# Questions for a Helix: What a DUF6156 Protein Asks of Its Binder

The target is a DUF6156 family protein from Derxia, possibly one domain of it: MTVTTDTPVLRHFVTYTGVKLPLKLLDEVPESGLSNRNTFFRGWFDAEERVVKIEKSVYGEVELRHSYDYHPNGRVAKAVIELADEQTTVMTFDEDGGLLSSETSETDED

The binder is a minibinder of 86 residues, and this is its starting sequence: NIKMTEKEILEKVKEYLKKGEPAPVTLYAKDERQKERVMIVLEKYGASVGLDPGKHGETSIEFKISPNAKIEKVEEMLKEVFKIIN

Here is the predicted structure of the unmutated complex.
């Protein structure tokens, strides 16, 4: 297990963009700025400021979760993407961003 | 809305890539969950076809495909996308 000495830092965001991994979280807000938002994003950042986990919260429920492991060069090596009540997709990538594997399973088929 | 088919999108992309220009694509999902499912496919291919994000709507996804993308990978991506949308 490659764990930093620090606990990942939780930050909150209004939205995201991106069609490549990791997703880019946008419009950071303090926790106090969440009180009237039905939809927002949580991001956990490691000591190198890389996002390691993302949650989309909709009406208090997590609808989408991303979890990332990184190559030493900072590119995503593994992504676990969970769509609540639907599916989990696990992807792995080489150091150049080339897809090595992608497996999707139904959430209710563990 | 008049939405382009998978074949129409692929032909448009081929035209842009022949010119050496980034190919703009807009996809339309029926709802936010379908958009999220489509986004997973795009993220799977994103580095290999050089996707560059545009403005996303609530149920729309805009991006450009690198002029250096291999058309076979673009076709593969679009087939998977349209399995979800269709």
């Amino acid at each position: 297990m490659t764990v930093t000495t620090d606990t990942p830092v939780l930050r909150h965001f209004v939205t995201y963009t991106g069609v490549k991994l990791p997703l880019k979280l946008l419009d950071e807000v303090p926790e106090s700025g969440l009180s009237n938002r039905n939809t927002f994003f949580r991001g956990w950042f490691d000591a190198e400021e890389r996002v390691v986990k993302i949650e989309k919260s909709v009406y208090g429920e997590v609808e989408l979760r991303h979890s990332y492991d990184y190559h030493p060069n900072g590119r995503v090596a593994k992504a676990v993407i969970e769509l609540a009540d639907e599916q989990t997709t696990v992807m792995t990538f080489d150091e150049d961003g080339g897809l090595l594997s992608s497996e999707t399973s139904e959430t209710d088929e563990d | 809305n008049i939405k382009m088919t998978e074949k129409e999108i692929l032909e448009k992309v081929k035209e842009y890539l022949k010119k050496g220009e980034p190919a703009p694509v807009t996809l339309y999902a029926k709802d936010e969950r379908q958009k999220e499912r489509v986004m997973i496919v795009l993220e799977k291919y994103g580095a290999s076809v050089g996707l560059d994000p545009g403005k996303h709507g609530e149920t729309s996804i805009e991006f450009k495909i690198s002029p250096n993308a291999k058309i076979e990978k673009v076709e593969e991506m679009l087939k998977e996308v349209f399995k979800i949308i269709n």

Structures and binding effects here all come from computation; nothing was measured.

## The site

The target offers a mixed surface. Val19, Leu21, Leu23, Ile81, Leu83 and Met91 are greasy, and Tyr16 adds an aromatic ring with a polar group. Around them sit charges: Lys20, Lys56 and Arg75 are positive, Glu63 and Glu86 negative.

The binder meets this surface mostly with helix 2. In the starting design, Glu32 and Glu36 form salt bridges with Lys56, while Arg33 and Arg37 reach the target's acids. Met39, Ile40, Leu42 and Glu43 pack along the middle. Leu51 and Pro53, in the loop after the helix, and Phe63, on strand 3, touch Val19.

## The arginine side of helix 2

What if two helix 2 residues and one loop residue change together, as R33I/I40V/L51W?

Result: this variant is expected to reduce affinity, and the parent sequence stays. In the parent, Arg33 forms salt bridges with Glu63 and Glu86; Ile33 only packs against Glu86. Val40 keeps Thr89 but loses Ile81 and Leu83, and Trp51 makes only slight contact with Val19 and Lys20. Loss of the arginine's charge is a likely contributor, though three swaps share the outcome.

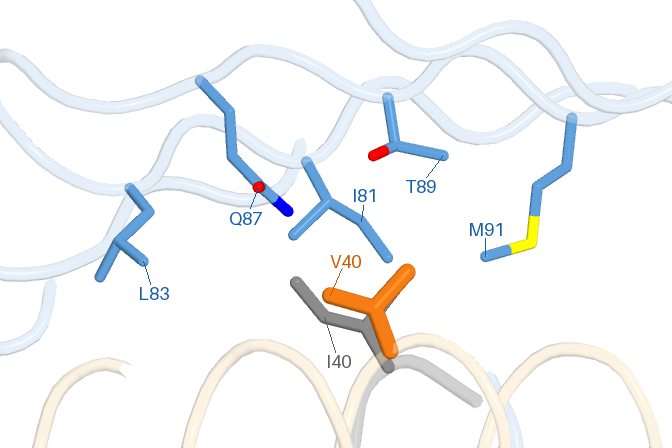
Close-up of I40V, old side chain gray and new one orange, with target residues Ile81, Leu83, Gln87, Thr89 and Met91 in blue. Dashes in these pictures mark polar contacts in a single prediction; the text goes by what most predictions agree on, which may be fewer bonds.

How does the parent sequence take E32D/K44F/G54R, two swaps on helix 2 and one on strand 2?

Result: a large drop in affinity is predicted, so none of the three is kept. The model finds no reliable placement for this variant, so its new contacts cannot be read. What is at stake is clearer: Glu32 pairs with Lys56, and Lys44 packs on Met91, Leu99 and Ser102. Aspartate is shorter than glutamate and may reach Lys56 less well, but the swaps cannot be separated.

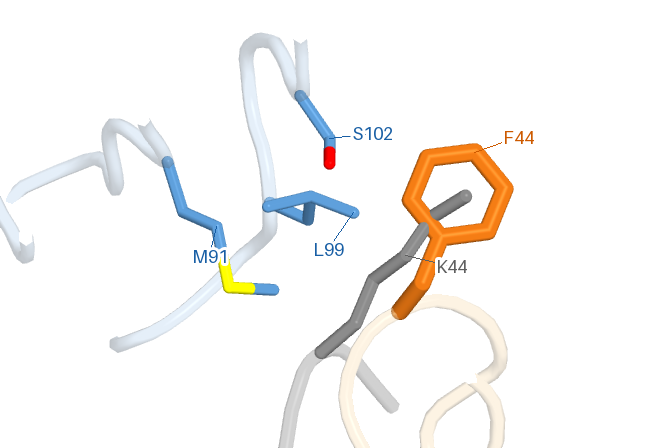
Close-up of K44F with target residues Met91, Leu99 and Ser102.

Can helix 2 do without both arginines, in R33N/R37N/I40V?

Result: affinity is again expected to fall sharply, and the parent sequence is unchanged. Arg33 and Arg37 both form salt bridges with Glu86, and Arg33 also pairs with Glu63. Asparagine is neutral and cannot replace those charge pairs, which probably hurts. The modelled pose is too uncertain to show what the new residues do.

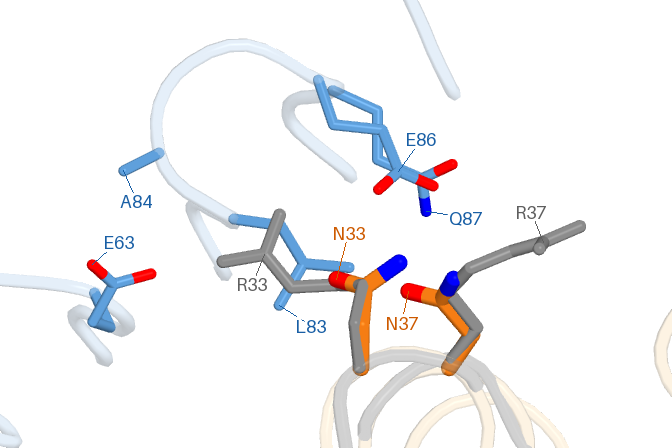
Close-up of R33N and R37N, the variant laid onto the earlier design's pose, with target residues Glu63, Leu83, Ala84, Glu86 and Gln87.

## The middle of helix 2, facing Val19 and Tyr16

What does a reversed charge do at position 43, with E43K alone?

Result: this single swap is predicted to reduce affinity greatly, and it is dropped. Glu43 packs on Val19, Leu21 and Leu23. No dependable pose shows where Lys43 goes, but a positive charge is probably unwelcome among greasy residues with the target's Lys20 close by.

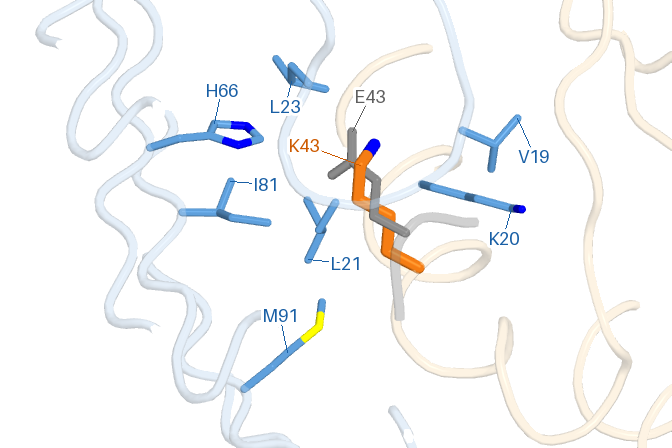
Close-up of E43K with target residues Val19, Lys20, Leu21, Leu23, His66, Ile81 and Met91.

One turn earlier on the helix, should a greasy residue give way to an acid, as in M39E?

Result: yes, according to the prediction; affinity is expected to improve, and M39E joins the parent sequence. Met39 packs on Tyr16 and Val19. Glu39 gives up Val19 but both packs on Tyr16 and hydrogen-bonds to it, and the binder's His56 now packs there too. The likely gain is a polar partner for the tyrosine, which methionine cannot supply.

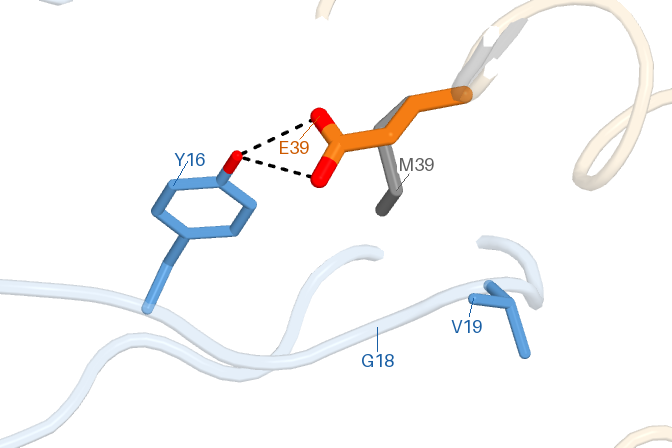
Close-up of M39E with target residues Tyr16, Gly18 and Val19.

What follows from a ring at position 43 and a longer acid in the loop, E43F/D52E?

Result: the pair is predicted to enhance affinity, and both swaps are carried forward. Glu43 packs on Val19, Lys20 and Leu21; Phe43 keeps these and adds Leu23, His66, Ile81 and Met91. Asp52 makes only marginal contact with Val19, whereas Glu52 forms a salt bridge with Lys20. A large aromatic side chain plausibly suits this greasy patch, but the variant does not separate the two swaps.

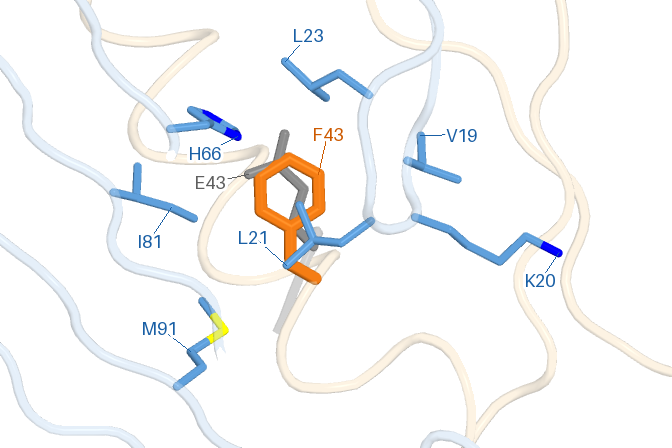
Close-up of E43F with target residues Val19, Lys20, Leu21, Leu23, His66, Ile81 and Met91.

## The end of helix 2 and the loop beyond

Does an acid near the end of helix 2 help, with A47E alone?

Result: affinity is expected to stay about the same, and the parent sequence keeps Ala47. Alanine packs only on Gly97. Glu47 keeps that contact and adds salt bridges with Lys20 and Arg75, while Leu51 gains a backbone hydrogen bond to Lys20. These contacts look favorable, and they do not explain why no gain is predicted.

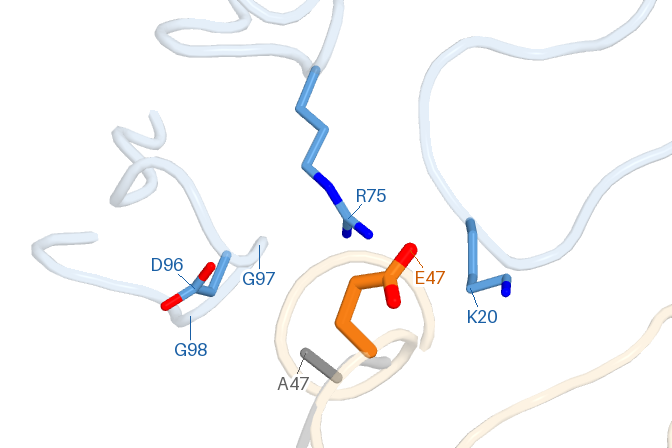
Close-up of A47E with target residues Lys20, Arg75, Asp96, Gly97 and Gly98.

Can histidine stand in for arginine while leucine replaces proline, in R37H/P53L?

Result: little changes in the predicted affinity, and neither swap is adopted. Arg37 packs on Glu86 and forms a salt bridge with it. His37 keeps a hydrogen bond to Glu86 and also packs on Leu83 and Gln87. Leu53 holds the proline's contact with Val19 and adds Thr17. Retained contact with Glu86 may help explain the even result.

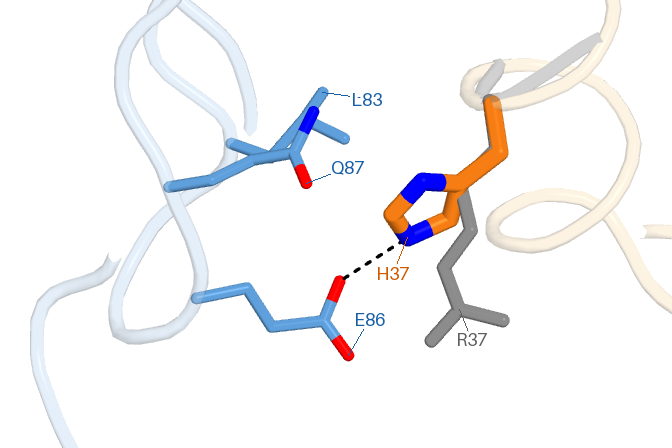
Close-up of R37H with target residues Leu83, Glu86 and Gln87.

What if A47E returns with two changes away from the interface, as A47E/K73R/N86Q?

Result: no real shift in affinity is predicted, so the parent sequence stands. Glu47 again forms a salt bridge with Lys20, this time without Arg75. Positions 73, on helix 3, and 86, at the chain's end, have no lasting contact with the target before or after, so little direct effect would be expected from them.

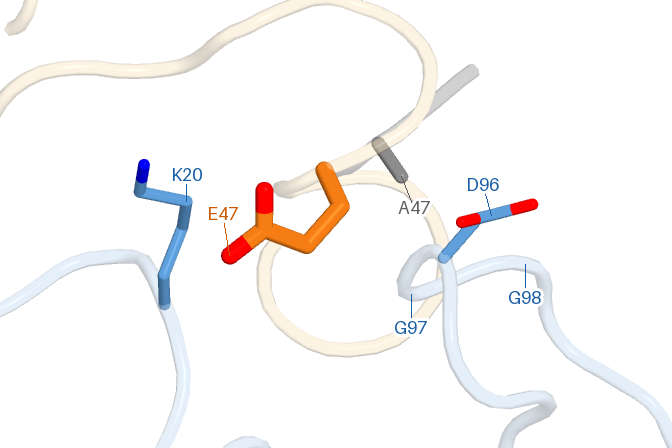
Close-up of A47E with target residues Lys20, Asp96, Gly97 and Gly98.

## The charged rows and the loop

What does flipping the charge at position 36 do, with E36K?

Result: this swap is expected to reduce affinity, and Glu36 remains. It pairs with Lys56 and packs on Leu64. Lys36 pairs with Glu63 instead, and Arg33 loses its own salt bridge and hydrogen bond there, along with its packing on Leu83. The new lysine probably competes with Arg33 for the same acid.

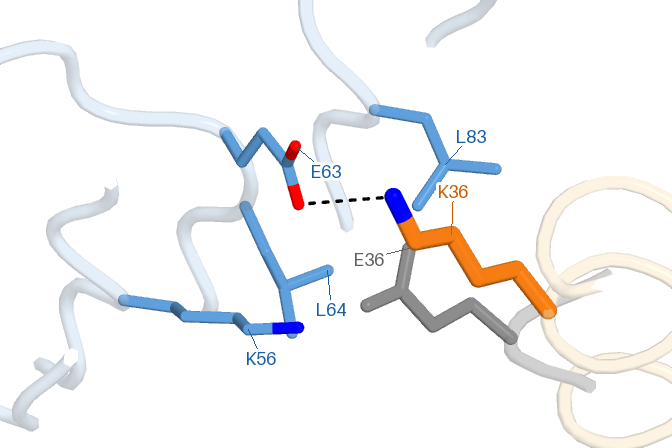
Close-up of E36K with target residues Lys56, Glu63, Leu64 and Leu83.

Could neutral side chains serve on helix 2, alongside a shorter loop acid, in R33Q/K35M/E52D?

Result: the predicted loss of affinity is large, and all three swaps are left out. Gln33 packs on and hydrogen-bonds to Glu86, but the arginine's salt bridges with Glu63 and Glu86 are gone. Lys35's slight contact with Tyr16 disappears, and Asp52 no longer pairs with Lys20. Lost charge pairing is a reasonable suspect, with no single swap proven responsible.

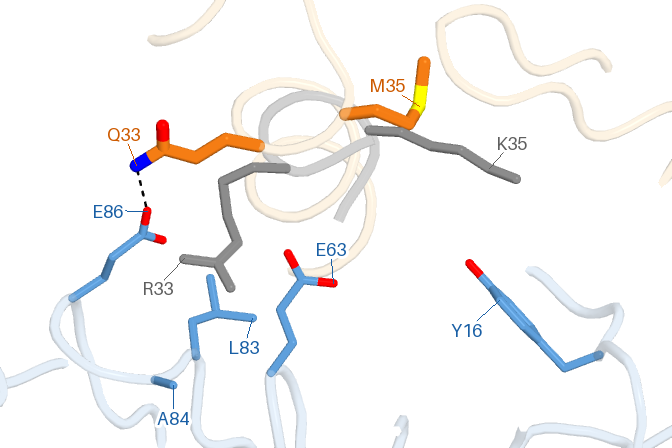
Close-up of R33Q and K35M with target residues Tyr16, Glu63, Leu83, Ala84 and Glu86.

What happens when a glycine enters the loop together with two swaps already seen, as A47E/P53G/K73R?

Result: this combination is predicted to enhance affinity, and all three swaps enter the parent sequence. Glu47 replaces alanine's lone contact with a salt bridge to Lys20 plus packing on Gly97. Pro53 packs on Val19, while Gly53 hardly meets the target; next to it, the backbone of Gly54 gains a hydrogen bond to Thr17. Glycine's flexibility may allow this, but P53G is never tested alone.

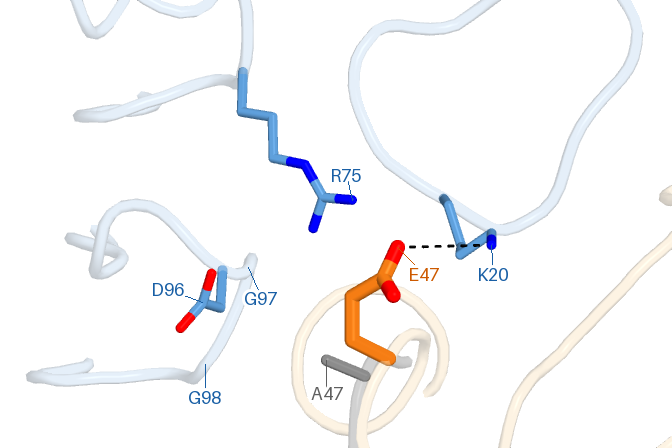
Close-up of A47E with target residues Lys20, Arg75, Asp96, Gly97 and Gly98.

## Tyr16, the greasy patch and its borders

Can the Tyr16 side tolerate E39V/K55Q/F63I, spread over helix 2 and strands 2 and 3?

Result: a severe loss of affinity is predicted, and the parent sequence is kept. Glu39 hydrogen-bonds to Tyr16, and Phe63 packs on Val19; Lys55 only grazes Thr17. Valine cannot form the side-chain hydrogen bond, a plausible part of the loss. The variant's pose is not settled enough to say more.

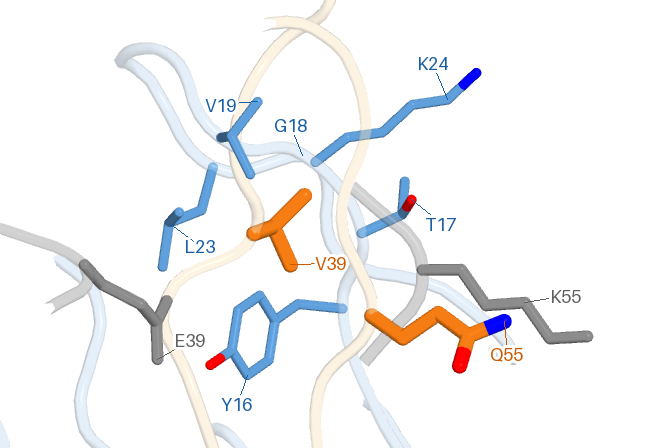
Close-up of K55Q and E39V, the variant laid onto the earlier design's pose, with target residues Tyr16, Thr17, Gly18, Val19, Leu23 and Lys24.

Is any greasy side chain good enough at position 43, say F43L?

Result: not by this prediction, which expects reduced affinity; Phe43 stays. Leu43 still packs on Val19, Lys20, Leu21 and Leu23 but loses His66, Ile81 and Met91. Its smaller size probably leaves part of the patch uncovered. Glu47's salt bridge with Lys20 is also lost.

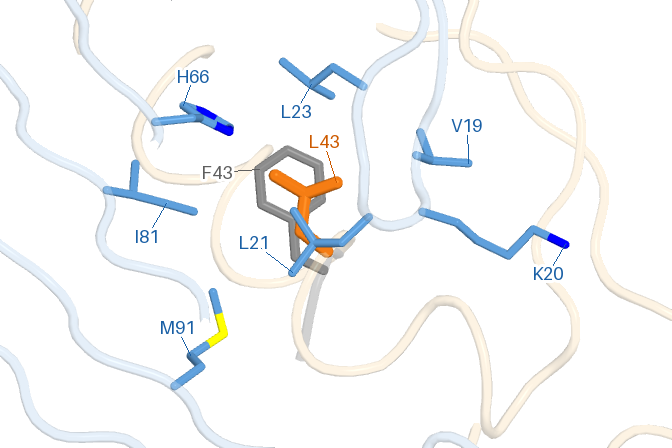
Close-up of F43L with target residues Val19, Lys20, Leu21, Leu23, His66, Ile81 and Met91.

What do E39I/G46Q/L51W do, two on helix 2 and one in the loop?

Result: affinity is predicted to decline, and none of them is kept. Ile39 packs on Tyr16 without the hydrogen bond. Gln46 gains contact with Lys20 and the backbone of Leu21, yet Trp51 loses leucine's packing on Val19 and its backbone hydrogen bond to Lys20. Glu47 loses its salt bridge as well. The losses seem to outweigh the gains, but cannot be ranked.

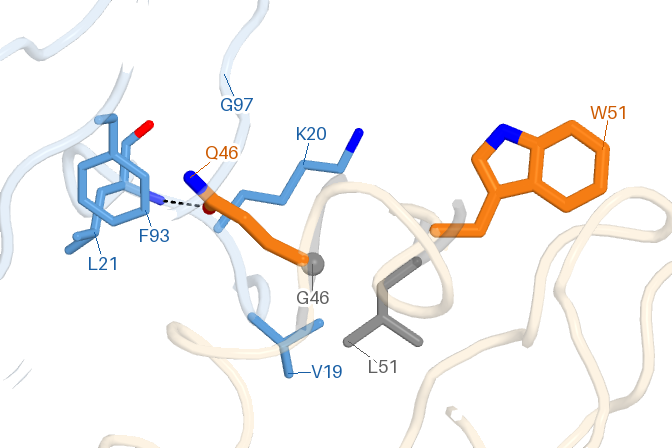
Close-up of G46Q and L51W with target residues Val19, Lys20, Leu21, Phe93 and Gly97.

How much does the helix mind two small polar residues, I40T/G46S?

Result: affinity is expected to hold roughly steady, and the parent sequence is retained. Ile40 packs on Ile81, Leu83 and Thr89; Thr40 keeps only Thr89. Ser46 packs on Lys20, but Glu47 loses its salt bridge there. The contacts alone do not show why the balance comes out even.

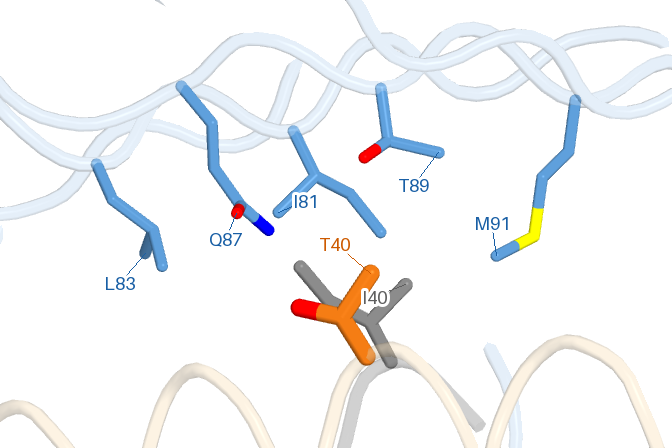
Close-up of I40T with target residues Ile81, Leu83, Gln87, Thr89 and Met91.

What if an acid turns greasy, the ring shrinks and a histidine goes, in E36L/F43V/H56N?

Result: the variant is predicted to bind less tightly, and the parent sequence stays. Leu36 packs on Glu63 and Leu83 but gives up the salt bridge with Lys56. Val43 loses Leu23, His66 and Ile81. Asn56 keeps Tyr16 but loses Thr17 and the hydrogen bond to the backbone of Gly18. Less charge pairing and a smaller side chain both fit the decline.

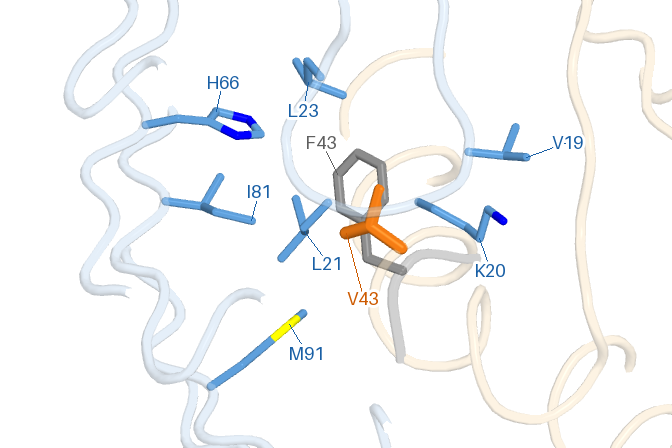
Close-up of F43V with target residues Val19, Lys20, Leu21, Leu23, His66, Ile81 and Met91.

## The best design

The overall best is the starting design plus M39E, E43F, D52E, A47E, P53G and K73R, with a large predicted gain in affinity over the start: NIKMTEKEILEKVKEYLKKGEPAPVTLYAKDERQKERVEIVLFKYGESVGLEGGKHGETSIEFKISPNAKIERVEEMLKEVFKIIN

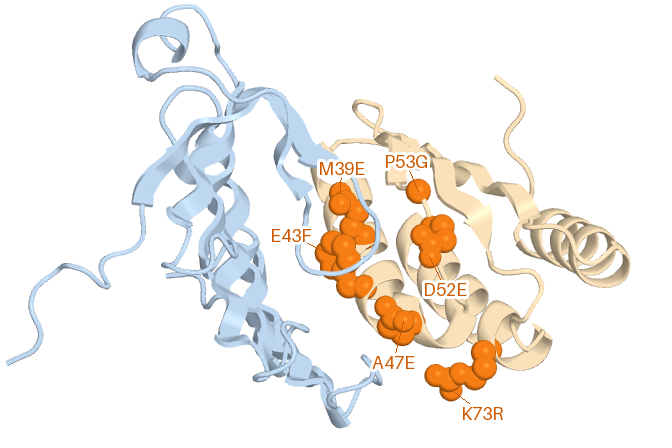
The whole final complex, target pale blue and binder pale orange, with the side chains that differ from the start as orange spheres.

## What this target wants from a binder

The predictions favor a helix that places a large aromatic residue on the greasy patch and matched charges around it. Position 43 gives the clearest lesson: phenylalanine covers Val19 through Met91, leucine alone is predicted to be weaker, and lysine did badly in the earlier glutamate parent.

Position 39 favors glutamate, which hydrogen-bonds to Tyr16; it beats methionine in a direct swap, while valine and isoleucine appear only in weaker combinations. Position 36 favors an acid facing Lys56, since lysine alone is expected to cost affinity. Position 33 appears to need arginine for Glu63 and Glu86: isoleucine, asparagine and glutamine all sit in losing variants, though never alone.

Other positions call for more caution. Glutamate at 47 can pair with Lys20, but alone it brings no predicted gain. Histidine at 37 and threonine at 40 appear in variants that hold steady, so those positions may be more forgiving. Glycine at 53 arrives with a gain that cannot be assigned to it alone.

What to avoid, then, is a positive charge at 36 or 43, a neutral residue in place of Arg33, and probably tryptophan at 51, which loses contact in both variants that carry it.